The target was a DUF1840 domain-containing protein from Legionellaceae, possibly just one domain of it.

Target sequence: MITFSCDAYENISYFNDVAKSLLSLMGHSGAVPGALTAEEVSEALSNLQQGLGRDKTNSAQKDTDDEEPQISLRKRAVPLISMLEAAVKKKCDVMWS

The binder was a nanobody, starting from: QLQLVESGGGLVQAGGSMRLSCAASGFSDDDVMGWHRQAPGKQRELVAKIWDDLPDYDDSVKGRFTISRDNTKNTVYLQMNSLKVEDTAVYYCAADWRPYAAEWDYWGQGTQVTVSS

The predicted pose of the binder on its target:
């Protein structure tokens, strides 16, 4: 279990495999614990959104209509994206452990 | 009234199976539901959660435990297979309205699961 925190958002937690996948898309090694300075958050957010969107095959047209038991990493990432957006706006560091 | 009531715990031999139930009165299908466990002398740990039909598992239980939700009965289940002595703990049903919550607001009373060798 890896918990992300920043001053602008409530703490969020992911199991290790999901958290490490998201960290990889953000452009980080996946080392735990870790941090982004406030200045680094904007690039990490851009990397994450780009990695989630560039697959283009996120299967959105079928996943929501067919009630599939699994959905894409993109849906799991929504809370982290919200945290990073808040951190960019408030110029906060982001940490995980 | 918001209420979580666990049932289904007990004694089981290693290698056996058990299903826990959590009656989740007052919670909606948009809430995150999860099972935490606390072994003697250890900190409480999340082992499985489900949000919007997305199940997620701790590595220690992946492939052996299955979380599911029946929204028509407002009930969450934990199917535990291939049980090990290390799975012995009090199991708590928990819920939160925030799917990303690191700390959960609503807790059941817990049910004891004992796995004997």
């Amino acid at each position: 279990m890896i918990t992300f925190s920043c001053d602008a958002y409530e703490n969020i937690s992911y199991f290790n495999d999901v958290a490490k996948s998201l960290l990889s898309l953000m452009g980080h090694s996946g080392a735990v614990p870790g941090a982004l300075t406030a200045e680094e958050v904007s690039e990490a957010l851009s990397n994450l959104q780009q990695g989630l969107g560039r697959d283009k095959t996120n299967s959105a047209q079928k996943d929501t209509d067919d009630e599939e038991p699994q959905i894409s990493l993109r849906k799991r990432a929504v809370p982290l994206i919200s945290m990073l957006e808040a951190a960019v706006k408030k110029k906060c560091d982001v940490m995980w452990s | 009234q918001l209420q979580l009531v666990e049932s289904g715990g007990g004694l089981v031999q290693a290698g056996g199976s058990m299903r826990l139930s959590c009656a989740a009165s007052g919670f909606s299908d948009d809430d995150v539901m999860g099972w935490h466990r606390q072994a003697p002398g250890k900190q409480r740990e999340l082992v499985a959660k489900i949000w919007d039909d997305l199940p997620d598992y701790d590595d220690s239980v992946k492939g052996r435990f299955t979380i599911s939700r029946d929204n028509t009965k407002n009930t969450v289940y934990l199917q535990m297979n291939s049980l090990k002595v290390e799975d012995t703990a009090v199991y708590y049903c928990a819920a939160d309205w925030r799917p990303y919550a690191a700390e959960w607001d609503y807790w059941g009373q817990g049910t004891q699961v004992t796995v004997s060798s």

The site on the target combined a strand and its flanking loops, from Glu10 to Phe15, with a helical patch carrying Lys75, Arg76 and Pro79. The nanobody's CDR3 paired with the strand region through backbone hydrogen bonds, while CDR2 met Phe15 and the two basic residues. Numbering is sequential along each chain, with no antibody scheme applied. All structures and binding outcomes here were computed, and none was measured.

## Mutant 1: K49R/A102H

K49R/A102H seemed to enhance predicted affinity greatly, and this mutant became the incumbent, the design to beat. Arg49 kept lysine's hydrogen bond to the target's Ser13 backbone but lost its contact with Phe15. His102 retained alanine's contacts with target Asn11 and Ile12, adding hydrogen bonds and packing with Thr3 and Ser13. Binder Pro99 also settled against target Pro79. The histidine looked the likelier contributor, although neither edit was tested alone.

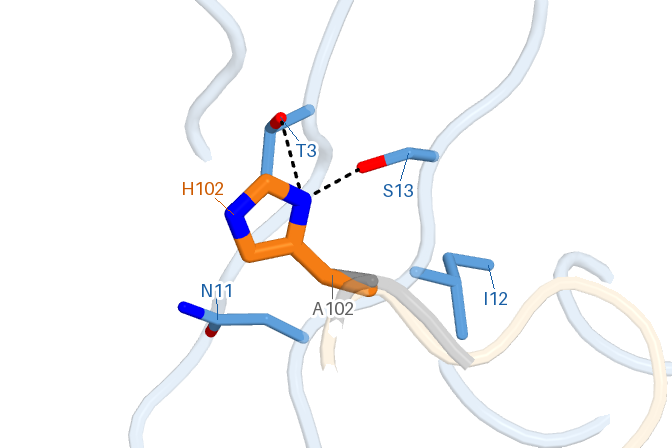
A102H, with the old side chain in gray, the new one in orange, and target Thr3, Asn11, Ile12 and Ser13 in blue. Here and below, any dashes link polar atoms that lie close in one sampled model; the discussion ignores those that don't recur across predictions.

## Mutant 2: R98S

The R98S variant was dropped, as it was predicted to bind far worse than the incumbent. Arg98 in CDR3 had rested against target Glu10 and formed a salt bridge with it. The mutant could not be placed confidently, perhaps because short, neutral serine could not replace that charge pair.

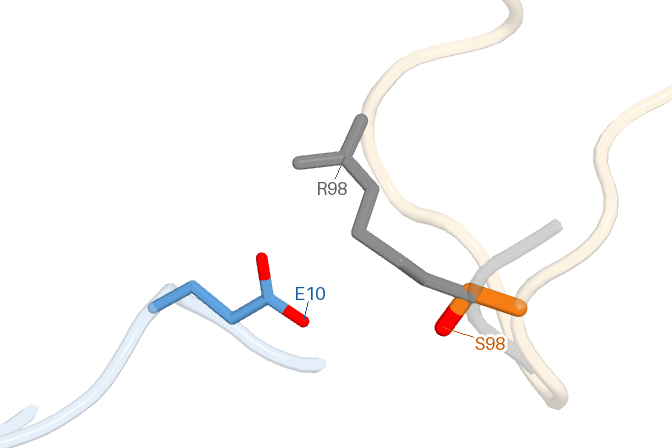
R98S beside target Glu10.

## Mutant 3: P55I/H102F

For P55I/H102F, predicted binding was much lower, and no reliable pose emerged. Pro55 in CDR2 had made a backbone hydrogen bond to target Arg76, and His102 had hydrogen-bonded to target Thr3 and Ser13. Phenylalanine lacks histidine's polar ring atoms, but replacing the proline could also have disturbed CDR2.

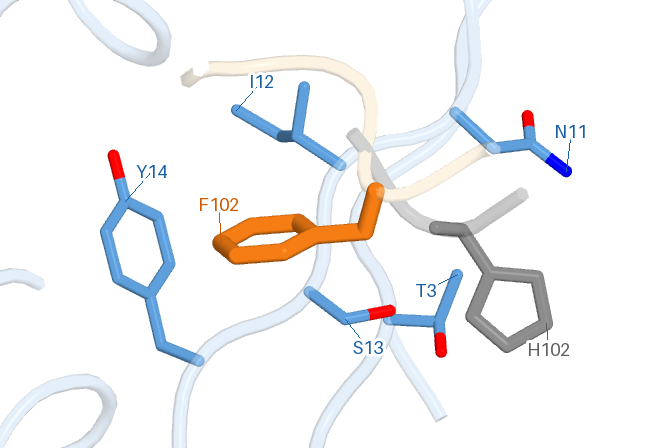
H102F laid onto the earlier pose, near target Thr3 and Asn11 through Tyr14.

## Mutant 4: D56W

According to the structural model, D56W sharply decreased binding. Asp56 in CDR2 had touched target Phe15 and Arg76, forming a salt bridge with the arginine. Tryptophan removed the charge and added considerable bulk, either of which might explain why the complex became uncertain.

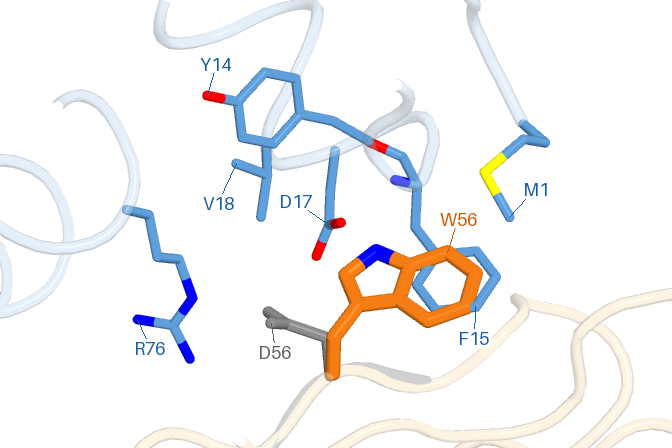
D56W superimposed on the earlier pose, among target residues including Phe15, Val18 and Arg76.

## Mutant 5: P99V

Against the incumbent, P99V came out about equivalent in predicted binding and was not adopted. Valine lay against target Pro79 as proline had, suggesting that another small nonpolar residue could serve at this CDR3 position. Elsewhere, binder His102 lost its packing with target Ser13, and binder Asp59 approached the target's similarly charged Asp17.

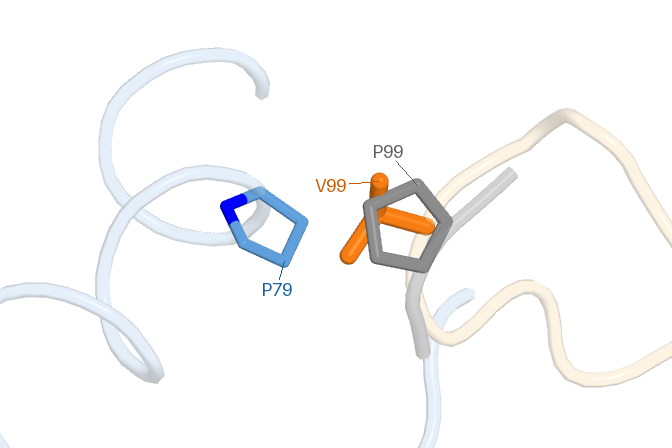
P99V next to target Pro79.

## Mutant 6: P99Q/Y100K

P99Q/Y100K appeared to diminish modelled affinity severely, leaving no dependable pose. Both original residues had contacted target Pro79, and Tyr100 had also leaned on Tyr14 and Arg76 while pairing with the Ser13 backbone. Losing the ring and bringing a positive charge near Arg76 were plausible costs, though the glutamine's share remained unknown.

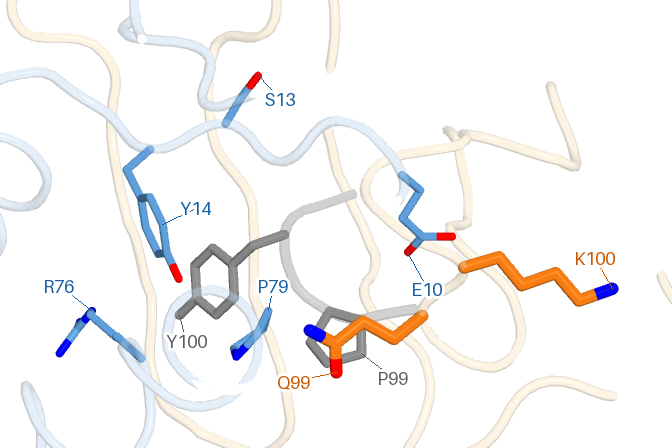
P99Q/Y100K laid onto the earlier pose, with target Glu10, Ser13, Tyr14, Arg76 and Pro79.

## Mutant 7: R49W/D58W

The R49W/D58W variant was discarded, with far weaker computed binding. In CDR2, Arg49 had hydrogen-bonded to the target's Ser13 backbone, and Asp58 had touched target Phe15. Two large indole rings may have crowded this stretch, but the pose was too uncertain to blame either one.

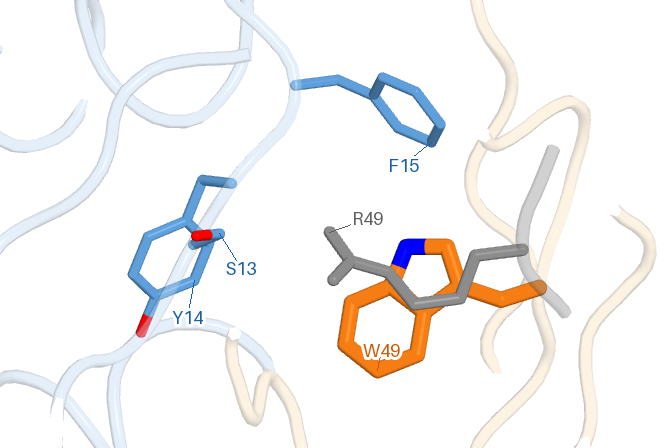
R49W alongside target Ser13, Tyr14 and Phe15.

## Mutant 8: R49L

For R49L, predicted binding held roughly steady, so Arg49 stayed. Leucine gave up the hydrogen bond to target Ser13 and found no consistent contact of its own. Binder Tyr100 gained packing with Ser13, which His102 lost, and a hydrogen bond to target Arg76. The bond from position 49 therefore looked dispensable, or at least replaceable.

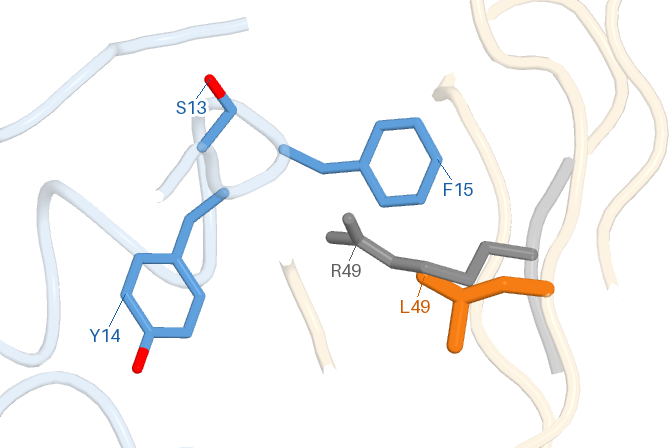
R49L alongside target Ser13, Tyr14 and Phe15.

## Mutant 9: Y100E

In the model, Y100E decreased binding drastically, and the nanobody had no convincing placement. Glutamate could in principle have kept the backbone bond to target Ser13, so the loss pointed to the side chain. A flexible acid was probably a poor substitute for a ring lying against target Tyr14, Arg76 and Pro79, even with that arginine nearby.

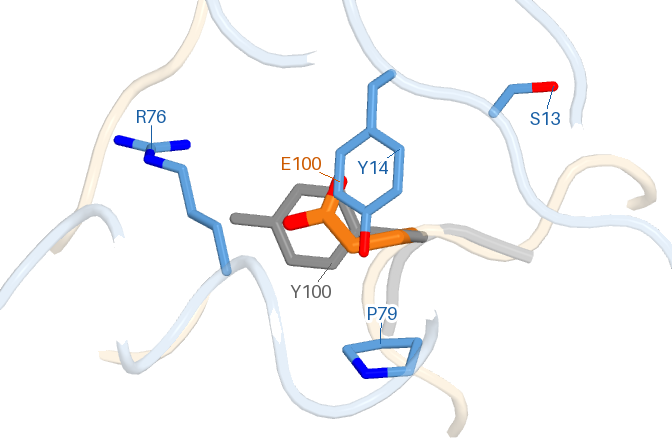
Y100E with target Ser13, Tyr14, Arg76 and Pro79.

## Mutant 10: L54Q/Y100L

Compared with the incumbent, L54Q/Y100L was predicted to be far worse and gave no trustworthy pose. Leu54 in CDR2 had lain along target Ser72, Lys75 and Arg76. Glutamine made that position polar, while leucine at 100 offered target Tyr14 and Pro79 no flat aromatic face. Either change could have spoiled the packing.

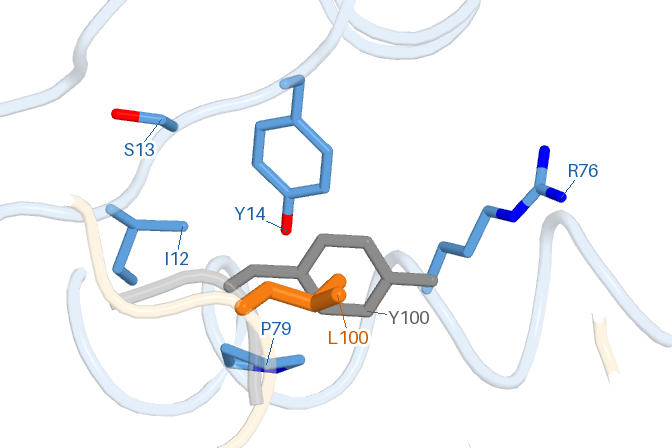
Y100L near target Ile12, Ser13, Tyr14, Arg76 and Pro79.

## Mutant 11: D58F

D58F seemed to diminish predicted affinity, plainly but less severely than the preceding losses. Phenylalanine contacted target Phe15, just as aspartate had. Pairing two aromatic rings brought no benefit here, and the contacts did not explain the decline.

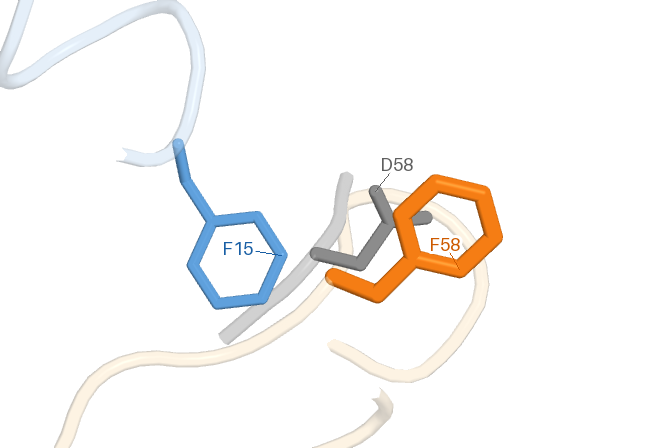
D58F beside target Phe15.

## Mutant 12: D56Q/Y100R

The D56Q/Y100R variant was rejected, being expected to bind much more weakly. Asp56 and Tyr100 had both contacted target Arg76, and the edits removed its salt-bridge partner while replacing a neighboring ring with a positive charge. That combination may have been repulsive, although there was no firm pose to confirm it.

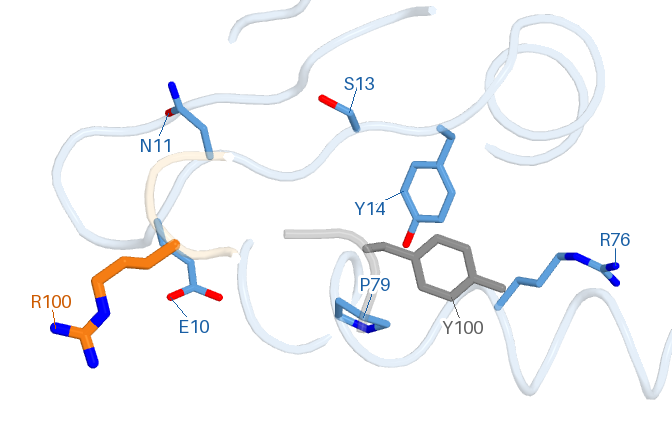
Y100R superimposed on the earlier pose, with target residues including Tyr14, Arg76 and Pro79.

## Mutant 13: P55D

For P55D, predicted binding was higher, and the edit joined K49R/A102H in the new incumbent. Asp55 preserved the backbone hydrogen bond to target Arg76, while nearby binder Asp53 gained a salt bridge with target Lys75. Removing proline's constraint may have let the loop adjust, and extra negative charge probably suited this basic patch.

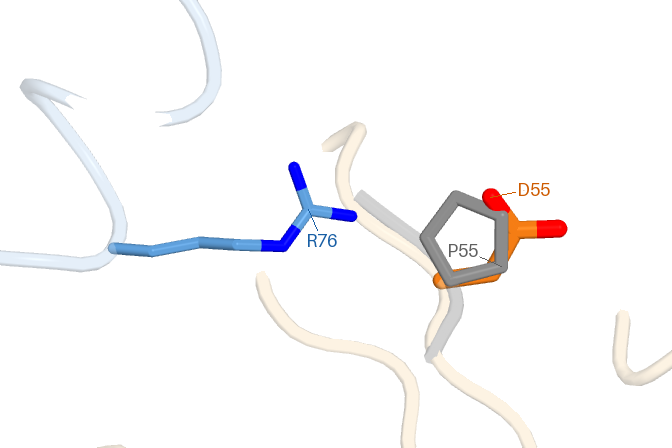
P55D next to target Arg76.

## Mutant 14: D56E/H102D

According to the model, D56E/H102D greatly decreased binding relative to the new incumbent, with no clear docking arrangement. Glutamate lengthened the acid that had paired with target Arg76. Aspartate removed the ring that had spanned target Thr3, Asn11, Ile12 and Ser13. Both parts of the interface may have suffered.

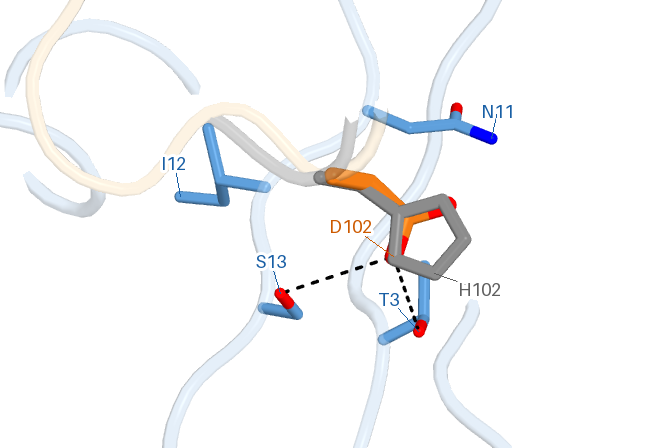
H102D with target Thr3, Asn11, Ile12 and Ser13.

## Mutant 15: D52S/R98A

Set against the incumbent, D52S/R98A fared far worse in predicted binding and could not be positioned reliably. Binder Asp52 had formed a salt bridge with target Lys75, and binder Arg98 another with target Glu10. Since replacing Arg98 alone had already been damaging, this result said little about Asp52 itself.

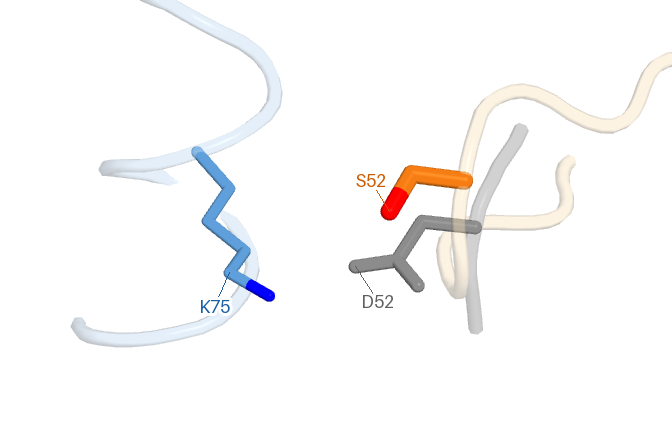
D52S beside target Lys75.

## Mutant 16: D56R

D56R appeared to cut modelled affinity steeply, leaving the pose unresolved. Where Asp56 had offered target Arg76 an opposite charge, arginine offered the same charge on a much longer side chain. Repulsion was a likely cause, possibly with crowding near target Phe15.

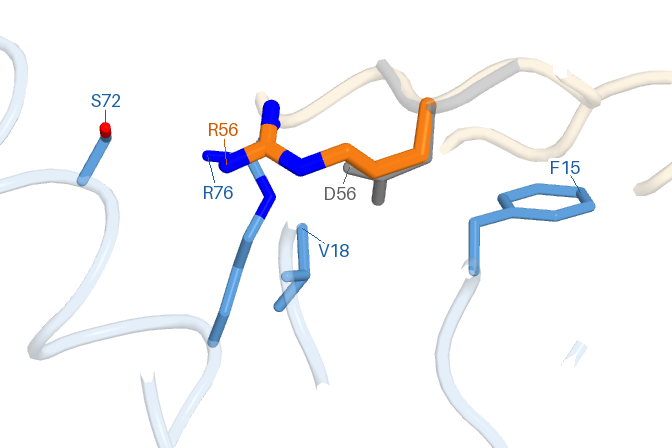
D56R laid onto the earlier pose, with target Phe15, Val18, Ser72 and Arg76.

## Mutant 17: H102W

The H102W variant was set aside, with much poorer predicted binding. Tryptophan kept the backbone bond to target Asn11 and still touched Thr3, Asn11 and Ser13. However, the hydrogen bonds to Thr3 and Ser13 disappeared, along with the Ile12 contact. Histidine's compact shape and well-placed nitrogens apparently mattered more than ring area.

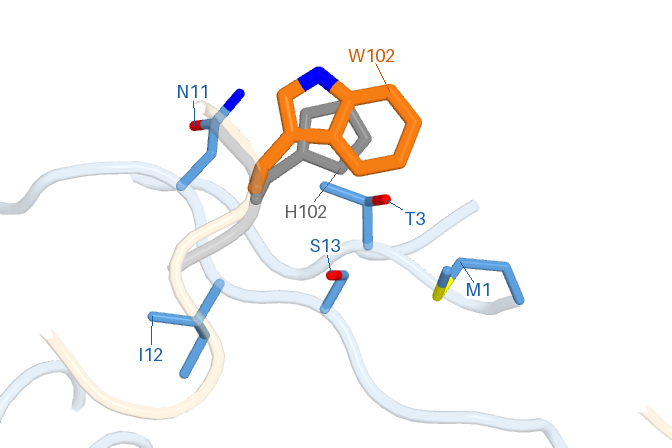
H102W near target Met1, Thr3, Asn11, Ile12 and Ser13.

## Mutant 18: D55S/D56E

For D55S/D56E, computed binding was far lower. Ser55 lost the backbone hydrogen bond and only grazed target Arg76, whereas Glu56 kept both the salt bridge to it and the packing against Phe15 and Arg76. The longer acid may have displaced the loop, or the charge at 55 may have been missed. Preserving the salt bridge was evidently not enough.

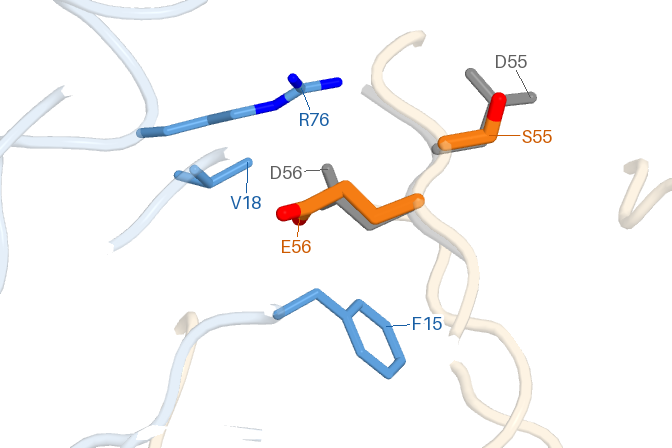
D55S/D56E with target Phe15, Val18 and Arg76.

## Mutant 19: P99E

The structural model indicated that P99E decreased binding substantially. Pro99 only brushed target Pro79 in the incumbent, and glutamate did the same, so the contacts offered no explanation. Given the earlier tolerance of valine, an unwelcome charge seemed more likely than a strict need for proline.

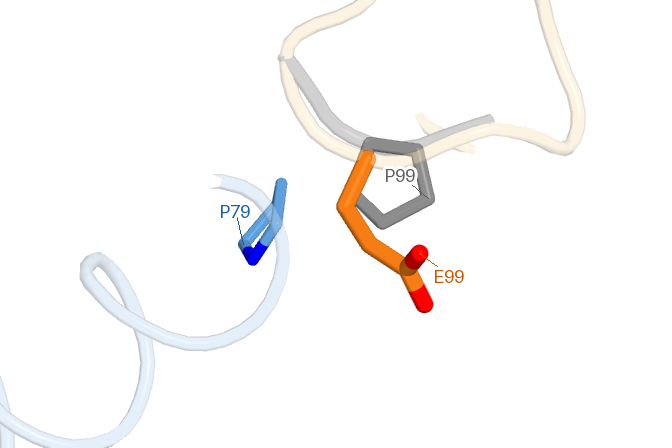
P99E next to target Pro79.

## The resulting design

The best design overall was mutant 13, carrying K49R/P55D/A102H. It was predicted to bind far better than the starting nanobody, with moderate confidence in its modelled interface.

Final sequence: QLQLVESGGGLVQAGGSMRLSCAASGFSDDDVMGWHRQAPGKQRELVARIWDDLDDYDDSVKGRFTISRDNTKNTVYLQMNSLKVEDTAVYYCAADWRPYAHEWDYWGQGTQVTVSS

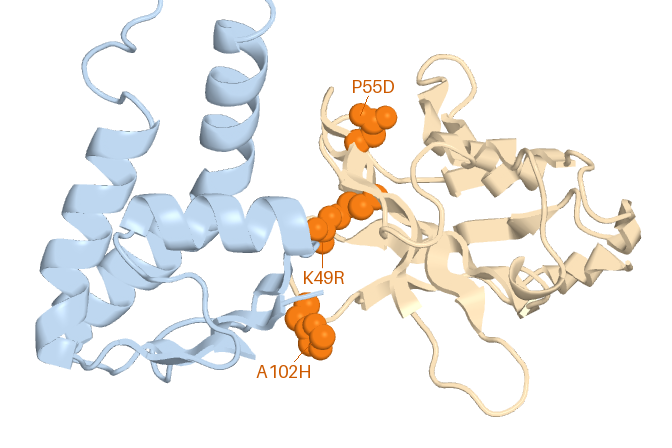
The whole final complex, with the target in pale blue, the binder in pale orange, and the side chains changed by K49R/P55D/A102H as orange spheres.

Along the target's strand, the predictions favored backbone pairing from CDR3, supported by three side chains. These were a positive Arg98 for target Glu10, an aromatic Tyr100 against target Tyr14, Arg76 and Pro79, and a compact, hydrogen-bonding His102 for target Thr3 and Ser13.

At the basic helical patch, they favored an acidic CDR2. The short Asp56 paired with target Arg76, Asp55 bonded to it through the backbone, and Asp52 and Asp53 faced target Lys75, with nonpolar Leu54 alongside. Framework Leu46 contacted target Met1 and Phe15, and framework Lys62 paired with target Asp17, but neither was varied.

The binder tolerated leucine at 49 and valine at 99, without gain. The predictions argued against removing Arg98, putting bulk or positive charge at 56, placing an aromatic ring at 58, introducing glutamate at 99 or 100, or trading His102 for a larger ring. Added negative charge was favored only at 55, beside the target's basic residues.